Designing a small binder for a glutaredoxin

A phenylalanine, set beside a proline between two cysteines, marks the site on this target, a glutaredoxin from Natranaeroarchaeum. The binder is a 72-residue minibinder. All structures and binding effects described here come from computation and would have to be checked by experiment.

Target: MSDPSITVYRLQACPFCERVIRTLDDLDLDYRSRFVEPMHSDRNVVKRVSGKRSVPALVDERTGVTMSESANIVEYLEGMYGGDT

Starting binder: QSDREFLLEMAKKSAEYYYNYFREKFGGNYSGSSKSLAYFLMFYMFEDYPDEPETAEVMEVFFERALELAEQ

Co-folded model of the target and the binder:
């Protein structure tokens, strides 16, 4: 079994994170969640990956895309993986 | 359910999750202003302010729900 190419850095019960997760689920995409602890050094990991401490952040290893902000991520996922019925 | 309605519902659920989590974590010994916990949760959740158009409304709904819980 191969590892998913998509990783989402997220916080438990975060509304914007849940928006991204809903989109991934709707598109039937595999992904890995990396939960961060609020207020602490785990946010620095997100900053090193995406350039921002905010979540959600997405890494797509297949495309080489790294990005932040849930609306951008949803648009990316739908554009890259959606529209294929 | 529209995307905006989804975010606002999640904001309420987020407030419920974290209010109960920290109320329990303090062991029921929280005796300060109920508003103080709601303000703490705002800091906890939104210390890294997202650059999203819905952020202000999500924060408002989160805070309103947290205050409701504090007033029970």
């Amino acid at each position: 079994m191969s590892d998913p190419s998509i990783t989402v850095y997220r916080l438990q019960a975060c509304p914007f994170c849940e928006r991204v997760i809903r989109t991934l689920d709707d598109l039937d995409l595999d992904y890995r969640s990396r939960f961060v602890e609020p207020m602490h050094s785990d946010r620095n990991v997100v900053k090193r990956v995406s350039g921002k401490r905010s979540v959600p952040a997405l890494v797509d290893e297949r495309t080489g895309v790294t990005m932040s902000e849930s609306a951008n991520i949803v648009e990316y996922l739908e554009g890259m993986y959606g529209g294929d019925t | 359910q529209s995307d905006r309605e989804f975010l606002l519902e999640m904001a309420k659920k987020s407030a419920e999750y974290y209010y109960n989590y920290f109320r329990e974590k303090f062991g029921g010994n929280y005796s300060g202003s109920s508003k103080s916990l709601a303000y703490f949760l705002m800091f906890y959740m939104f210390e890294d302010y997202p650059d999203e158009p819905e952020t202000a409304e999500v924060m408002e709904v989160f805070f309103e729900r947290a205050l409701e819980l504090a007033e029970q």

Residues belong to the binder unless assigned to the target. The starting design is the first running best.

1. Q: In helix 1, L7 lies against target P15, F16 and R19, while A11 grazes target P15. What do L7R and A11V do?

A: Predicted binding is far weaker, and no reliable pose emerges. Arginine may be unwelcome beside a hydrophobic patch and another arginine, or valine may crowd the proline.

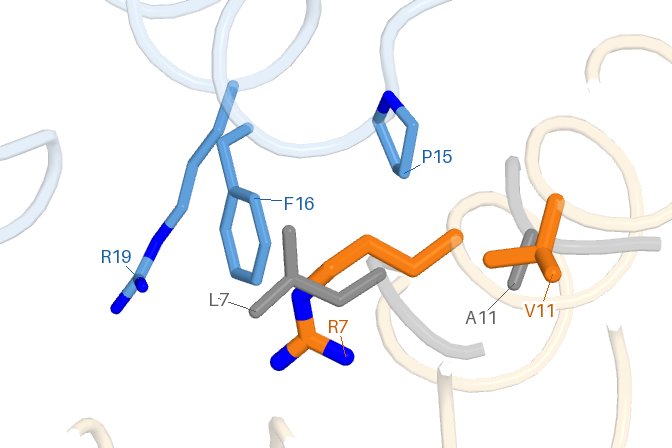
L7R and A11V near target P15, F16 and R19, with old side chains gray, new ones orange and target residues blue. In every panel, a dashed line is a polar contact in that particular model; the text counts only contacts that most of the models share.

2. Q: S14 in helix 1 hydrogen-bonds to the target's A13 backbone. Loop residue E52 touches target F16 and E69, pairs with R19 and hydrogen-bonds to S70 and A71. How do S14A and E52T fare?

A: Predicted binding is about unchanged. A14 rests on target A13 and P15 without the hydrogen bond, and T52 makes no lasting contact. A new bond from Y49 to the target's V55 backbone may compensate, as may removing the charge near target E69.

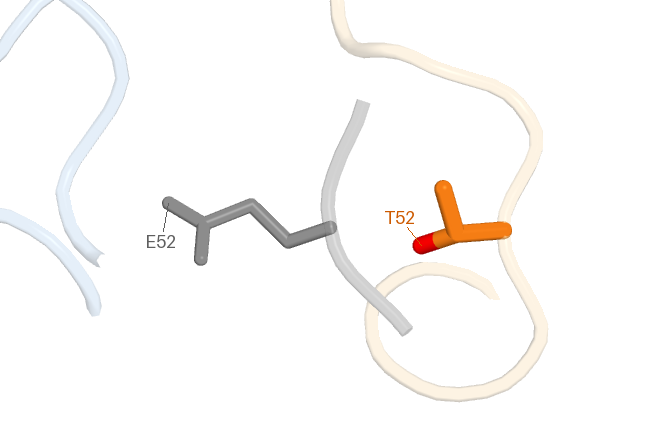
E52T, with the old binder laid onto the new pose and no target residue near enough to draw.

3. Q: L7 covers target P15, F16 and R19, and Y17, further along helix 1, touches target Q12 and A13. What follows from L7F and Y17W?

A: The pair is predicted to impair binding severely. F7 keeps the same partners, and W17 hydrogen-bonds to target Q12 and reaches P38. However, D3 loses its salt bridge to target R19, and Y18 its bond to the target's Q12 backbone. The larger rings may displace the helix.

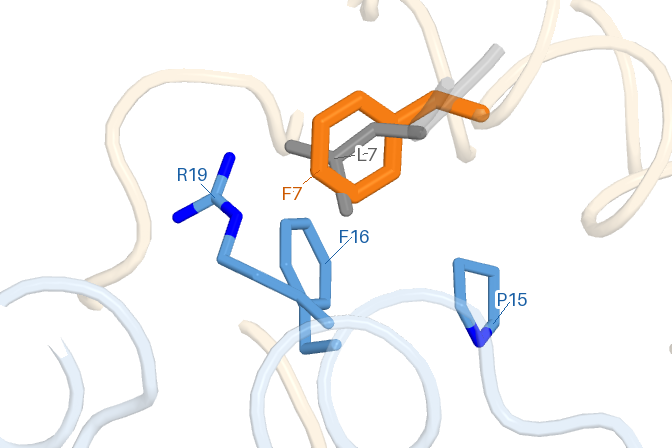
L7F beside target P15, F16 and R19.

4. Q: D3 in helix 1 forms salt bridges with target R19 and R22, and M45 in helix 2 brushes target L11. What about D3N with M45F?

A: Predicted binding is weaker. F45 settles against target L11, but neutral N3 offers target R19 a hydrogen bond in place of charge pairing. D48 and E54 also lose salt bridges. Weaker electrostatic attraction is a plausible cause.

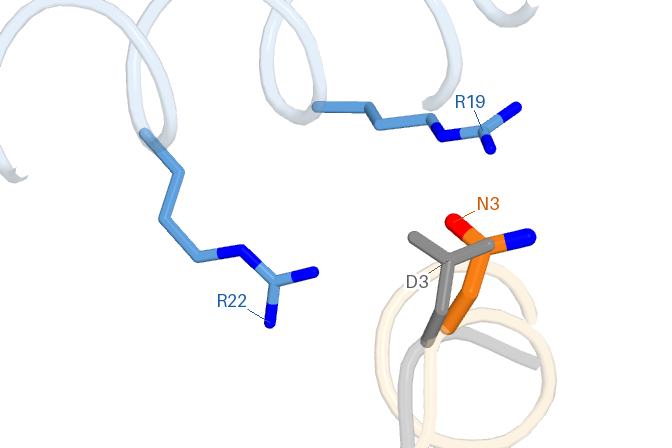
D3N with target R19 and R22.

5. Q: A11 just reaches target P15, and Y18 in helix 1 leans on target Q12 and hydrogen-bonds to its backbone. What happens with A11L and Y18M?

A: Predicted binding is much weaker, with no trustworthy pose. Methionine lacks tyrosine's hydroxyl, and leucine may not fit where alanine does. Either could be responsible.

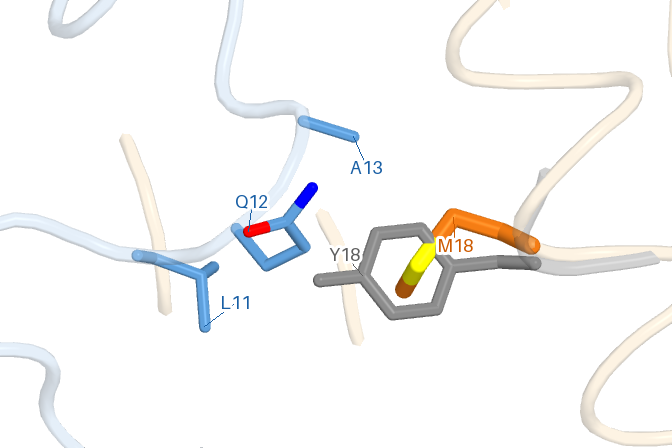
Y18M near target L11, Q12 and A13, with the variant laid onto the earlier design's pose.

6. Q: In helix 2, Y44 rests on target P38 and M39, while E47 has no regular partner. How does a candidate with Y44E and E47K compare?

A: Little changes in predicted binding. E44 retains target M39 and hydrogen-bonds to the H40 backbone. K47 and D48 also meet target H40, while D48 leaves target R53. One set of contacts seems to replace another.

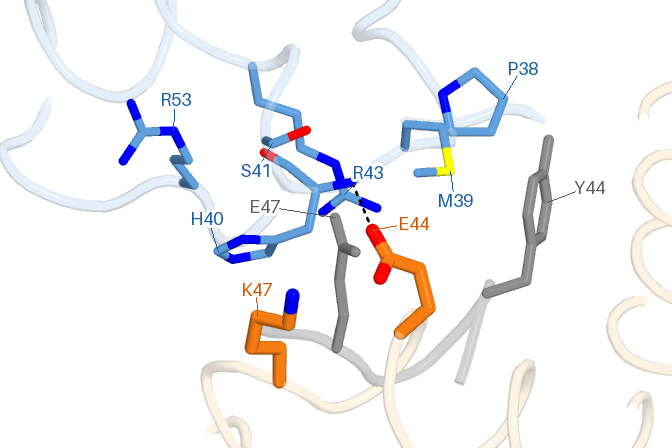
Y44E and E47K among target P38, M39, H40, R43 and R53.

7. Q: L7 and E52 both touch target F16 and R19. What is the effect of L7M with E52T?

A: These substitutions are predicted to impair binding. M7 keeps leucine's partners, T52 sheds the glutamate's contacts, and D48 loses target R53. Since E52T is tolerated in candidate 2, suspicion falls on the more flexible methionine, although S14A may have masked a cost there.

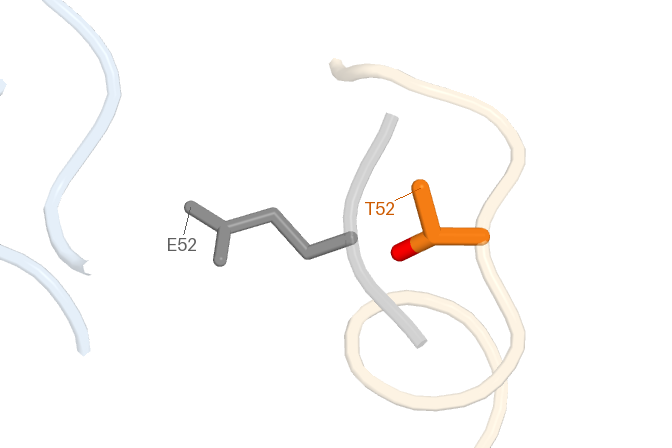
E52T, with the old binder overlaid on the new pose and no target residue within drawing range.

8. Q: D3 pairs with target R19 and R22, and loop residue D48 with target R53. Where do D3N and D48S lead?

A: They lead to weaker predicted binding. N3 hydrogen-bonds to target R19, and S48 to target R43 and the V55 backbone. As in candidate 4, E54 loses its salt bridge to target R19, which suggests that the charge on D3 helps hold this region together.

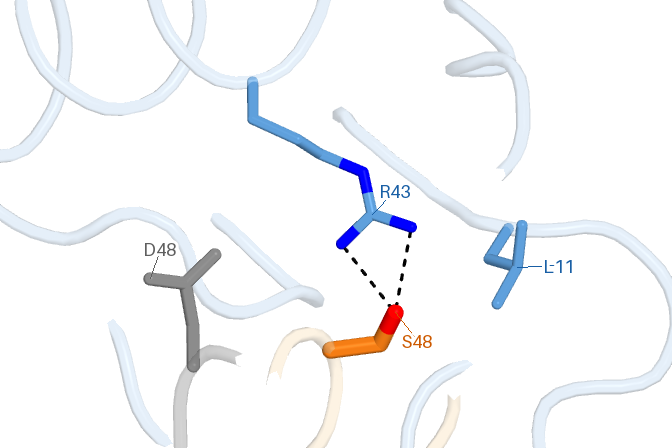
D48S near target L11 and R43, with the old binder laid onto the new pose.

9. Q: F6 in helix 1 spans target E18, R19 and R22, and M45 skims target L11. What comes of F6L and M45L?

A: Binding is predicted to be weaker. L6 reaches only target R22, L45 has no stable partner, and D48 loses target R53. A broad ring probably covers those long charged side chains better than leucine can.

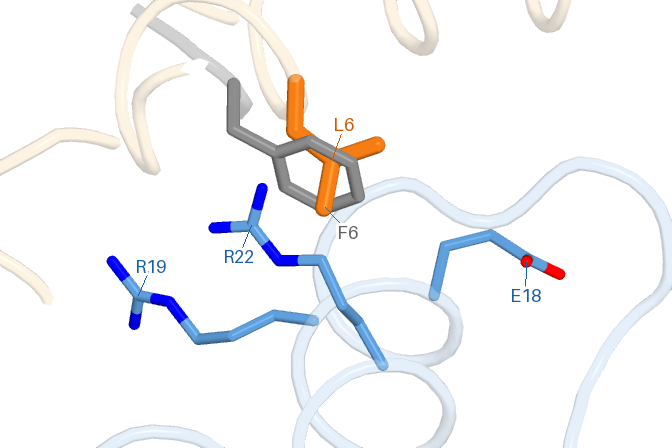
F6L facing target E18, R19 and R22.

10. Q: Y44 contacts target P38 and M39, and V58 in helix 3 sits on target P15 and F16. How do Y44H and V58A perform?

A: This candidate is predicted to impair binding. H44 keeps only target M39, A58 falls out of contact, and P50 leaves target F16. Reduced hydrophobic cover over target P15 and F16 may explain the result.

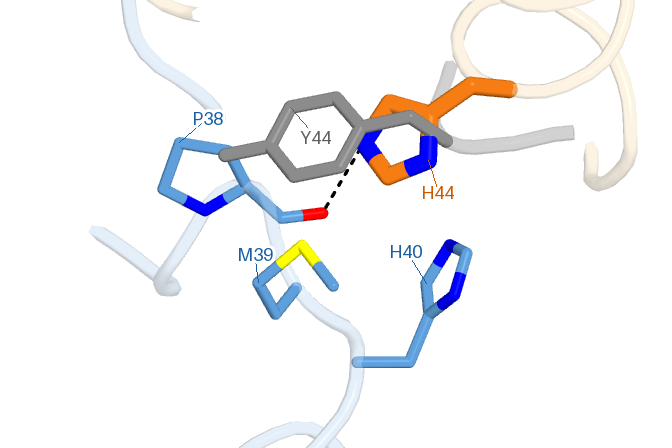
Y44H beside target P38, M39 and H40.

11. Q: D3 and E52 each form a salt bridge with target R19. What results from D3K and E52N?

A: Predicted binding is far weaker, and the binder finds no dependable placement. Lysine would face target R19 and R22 just as another acid disappears, so charge repulsion is a likely cause.

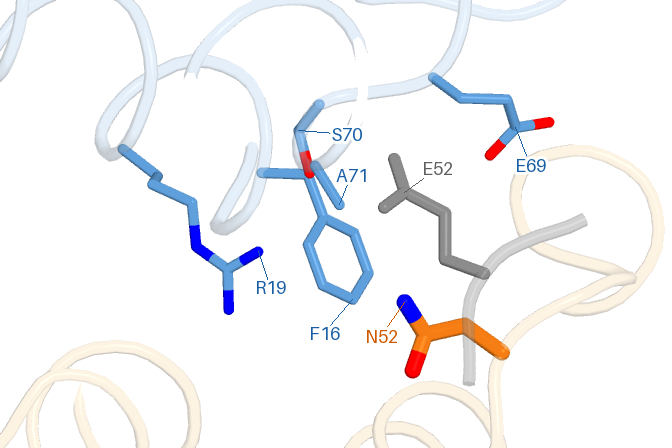
E52N with target F16, R19, E69, S70 and A71.

12. Q: M45 lightly touches target L11, and D48 pairs with target R53. What do M45Q and D48G change?

A: Predicted binding stays roughly level. Neither new residue holds a target contact, so the D48 salt bridge appears dispensable here.

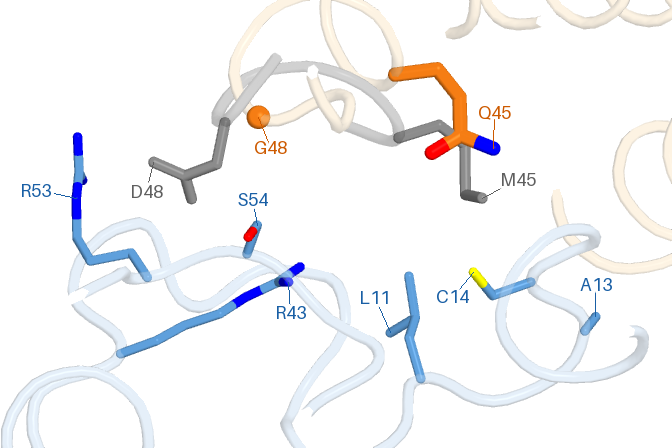
D48G and M45Q near target L11, A13, C14, R43, R53 and S54.

13. Q: Y44 lies on target P38 and M39, whereas E47 makes no sustained contact. How about Y44I with E47G?

A: The pair is predicted to improve binding and becomes the running best. I44 keeps both partners, and G47 has none. M45 now reaches target C14, D48 and D51 gain salt bridges to target R43 and K52 respectively, and E52 eases away from the like charge of target E69. A compact hydrophobic side chain and a flexible glycine may together let the loop settle.

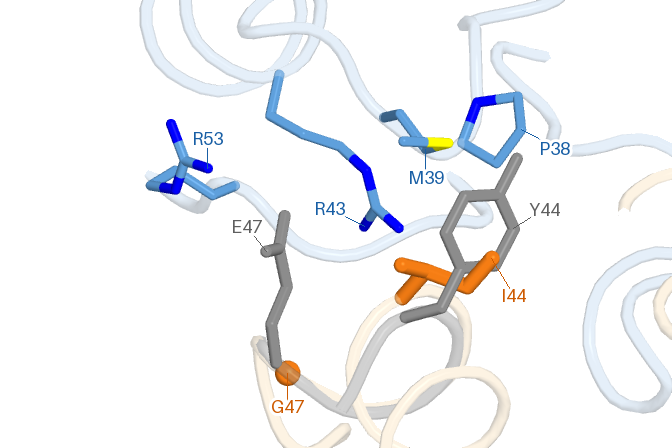
Y44I and E47G with target P38, M39, R43 and R53.

14. Q: In the running best, L7 meets target P15, F16 and R19, while Y18 touches target Q12 and P38 and bonds to the Q12 backbone. What do L7I and Y18A bring?

A: They are predicted to impair binding greatly. I7 preserves leucine's contacts, but A18 loses all of tyrosine's. That echoes candidate 5, though isoleucine's different shape could also contribute.

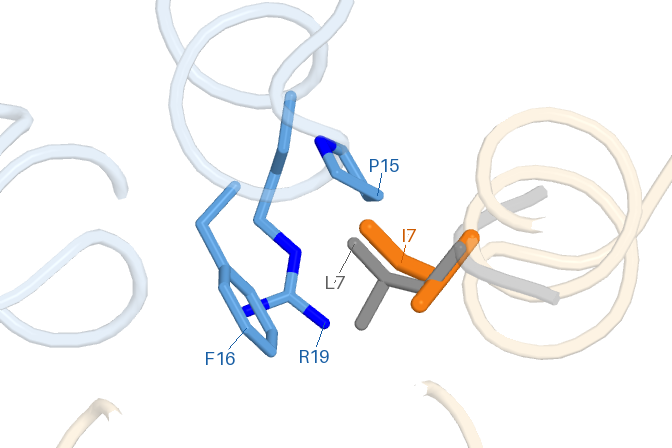
L7I against target P15, F16 and R19.

15. Q: F6 covers target E18, R19 and R22, and F40 in helix 2 now touches target M39. What follows F6V and F40E?

A: Predicted binding is much weaker. V6 scarcely reaches target R22, E40 makes no lasting contact, and D48 and D51 lose their salt bridges. Removing both rings probably sacrifices too much packing.

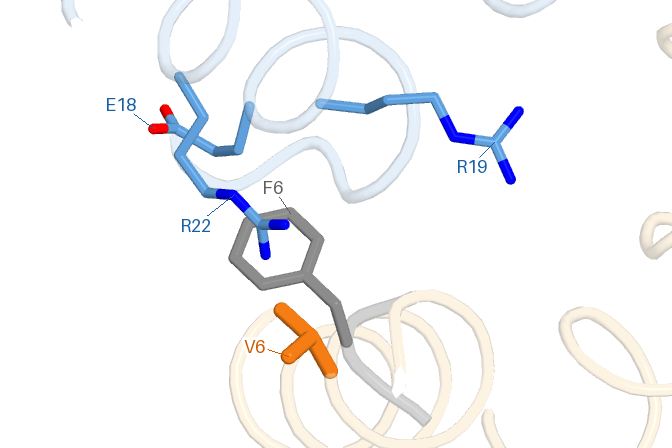
F6V opposite target E18, R19 and R22.

16. Q: M45 now lies against target L11 and C14, while loop residue Y49 has no consistent partner. How do M45V and Y49Q fare?

A: Predicted binding is stronger, making this the running best. V45 only brushes target L11, C14 and P15, but Q49 hydrogen-bonds to the target's V55 backbone. F46 gains target P15, and P50 moves from target F16 to S54 and E69. Smaller side chains may seat the loop better, though neither substitution is tested alone.

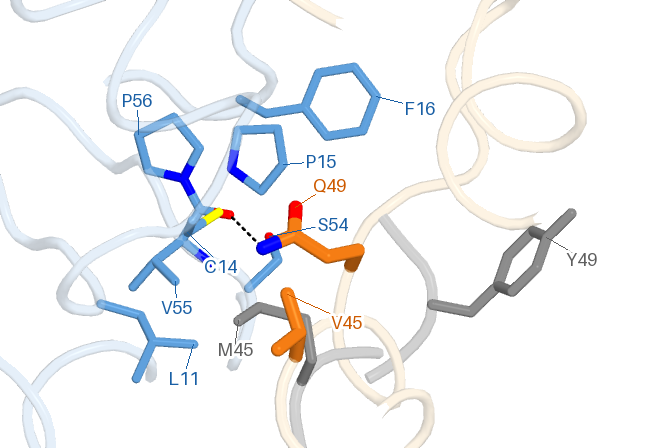
M45V and Y49Q with target L11, C14, P15, F16, S54, V55 and P56.

The best design overall is candidate 16, carrying Y44I, M45V, E47G and Y49Q. Its predicted binding is far stronger than the starting design's, and its interface is modelled with confidence.

Final binder: QSDREFLLEMAKKSAEYYYNYFREKFGGNYSGSSKSLAYFLMFIVFGDQPDEPETAEVMEVFFERALELAEQ

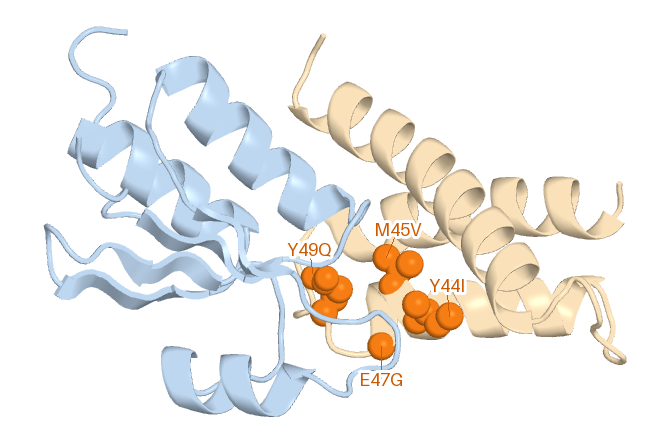
The final complex, with the target pale blue, the binder pale orange and side chains that differ from the start as orange spheres.

What does this target want? Because substitutions come in pairs, individual preferences remain inferences. The predictions favor hydrophobic cover over target P15 and F16, supplied by L7 and V58, with M10 and F46 also on the proline. They favor acids around target R19 and R22, especially D3, supported by E52 and E54. Aromatic rings suit position 6, across target E18, R19 and R22, and position 18, where tyrosine bonds to the target's Q12 backbone.

Helix 2 and the following loop allow more change. The favored combination puts isoleucine at 44 against target P38 and M39, valine at 45, glycine at 47 and glutamine at 49 beside the target's V55 backbone. The predictions argue against neutral or positive residues at 3, smaller ones at 6 or 18, larger ones at 11, and any of the tested replacements for L7.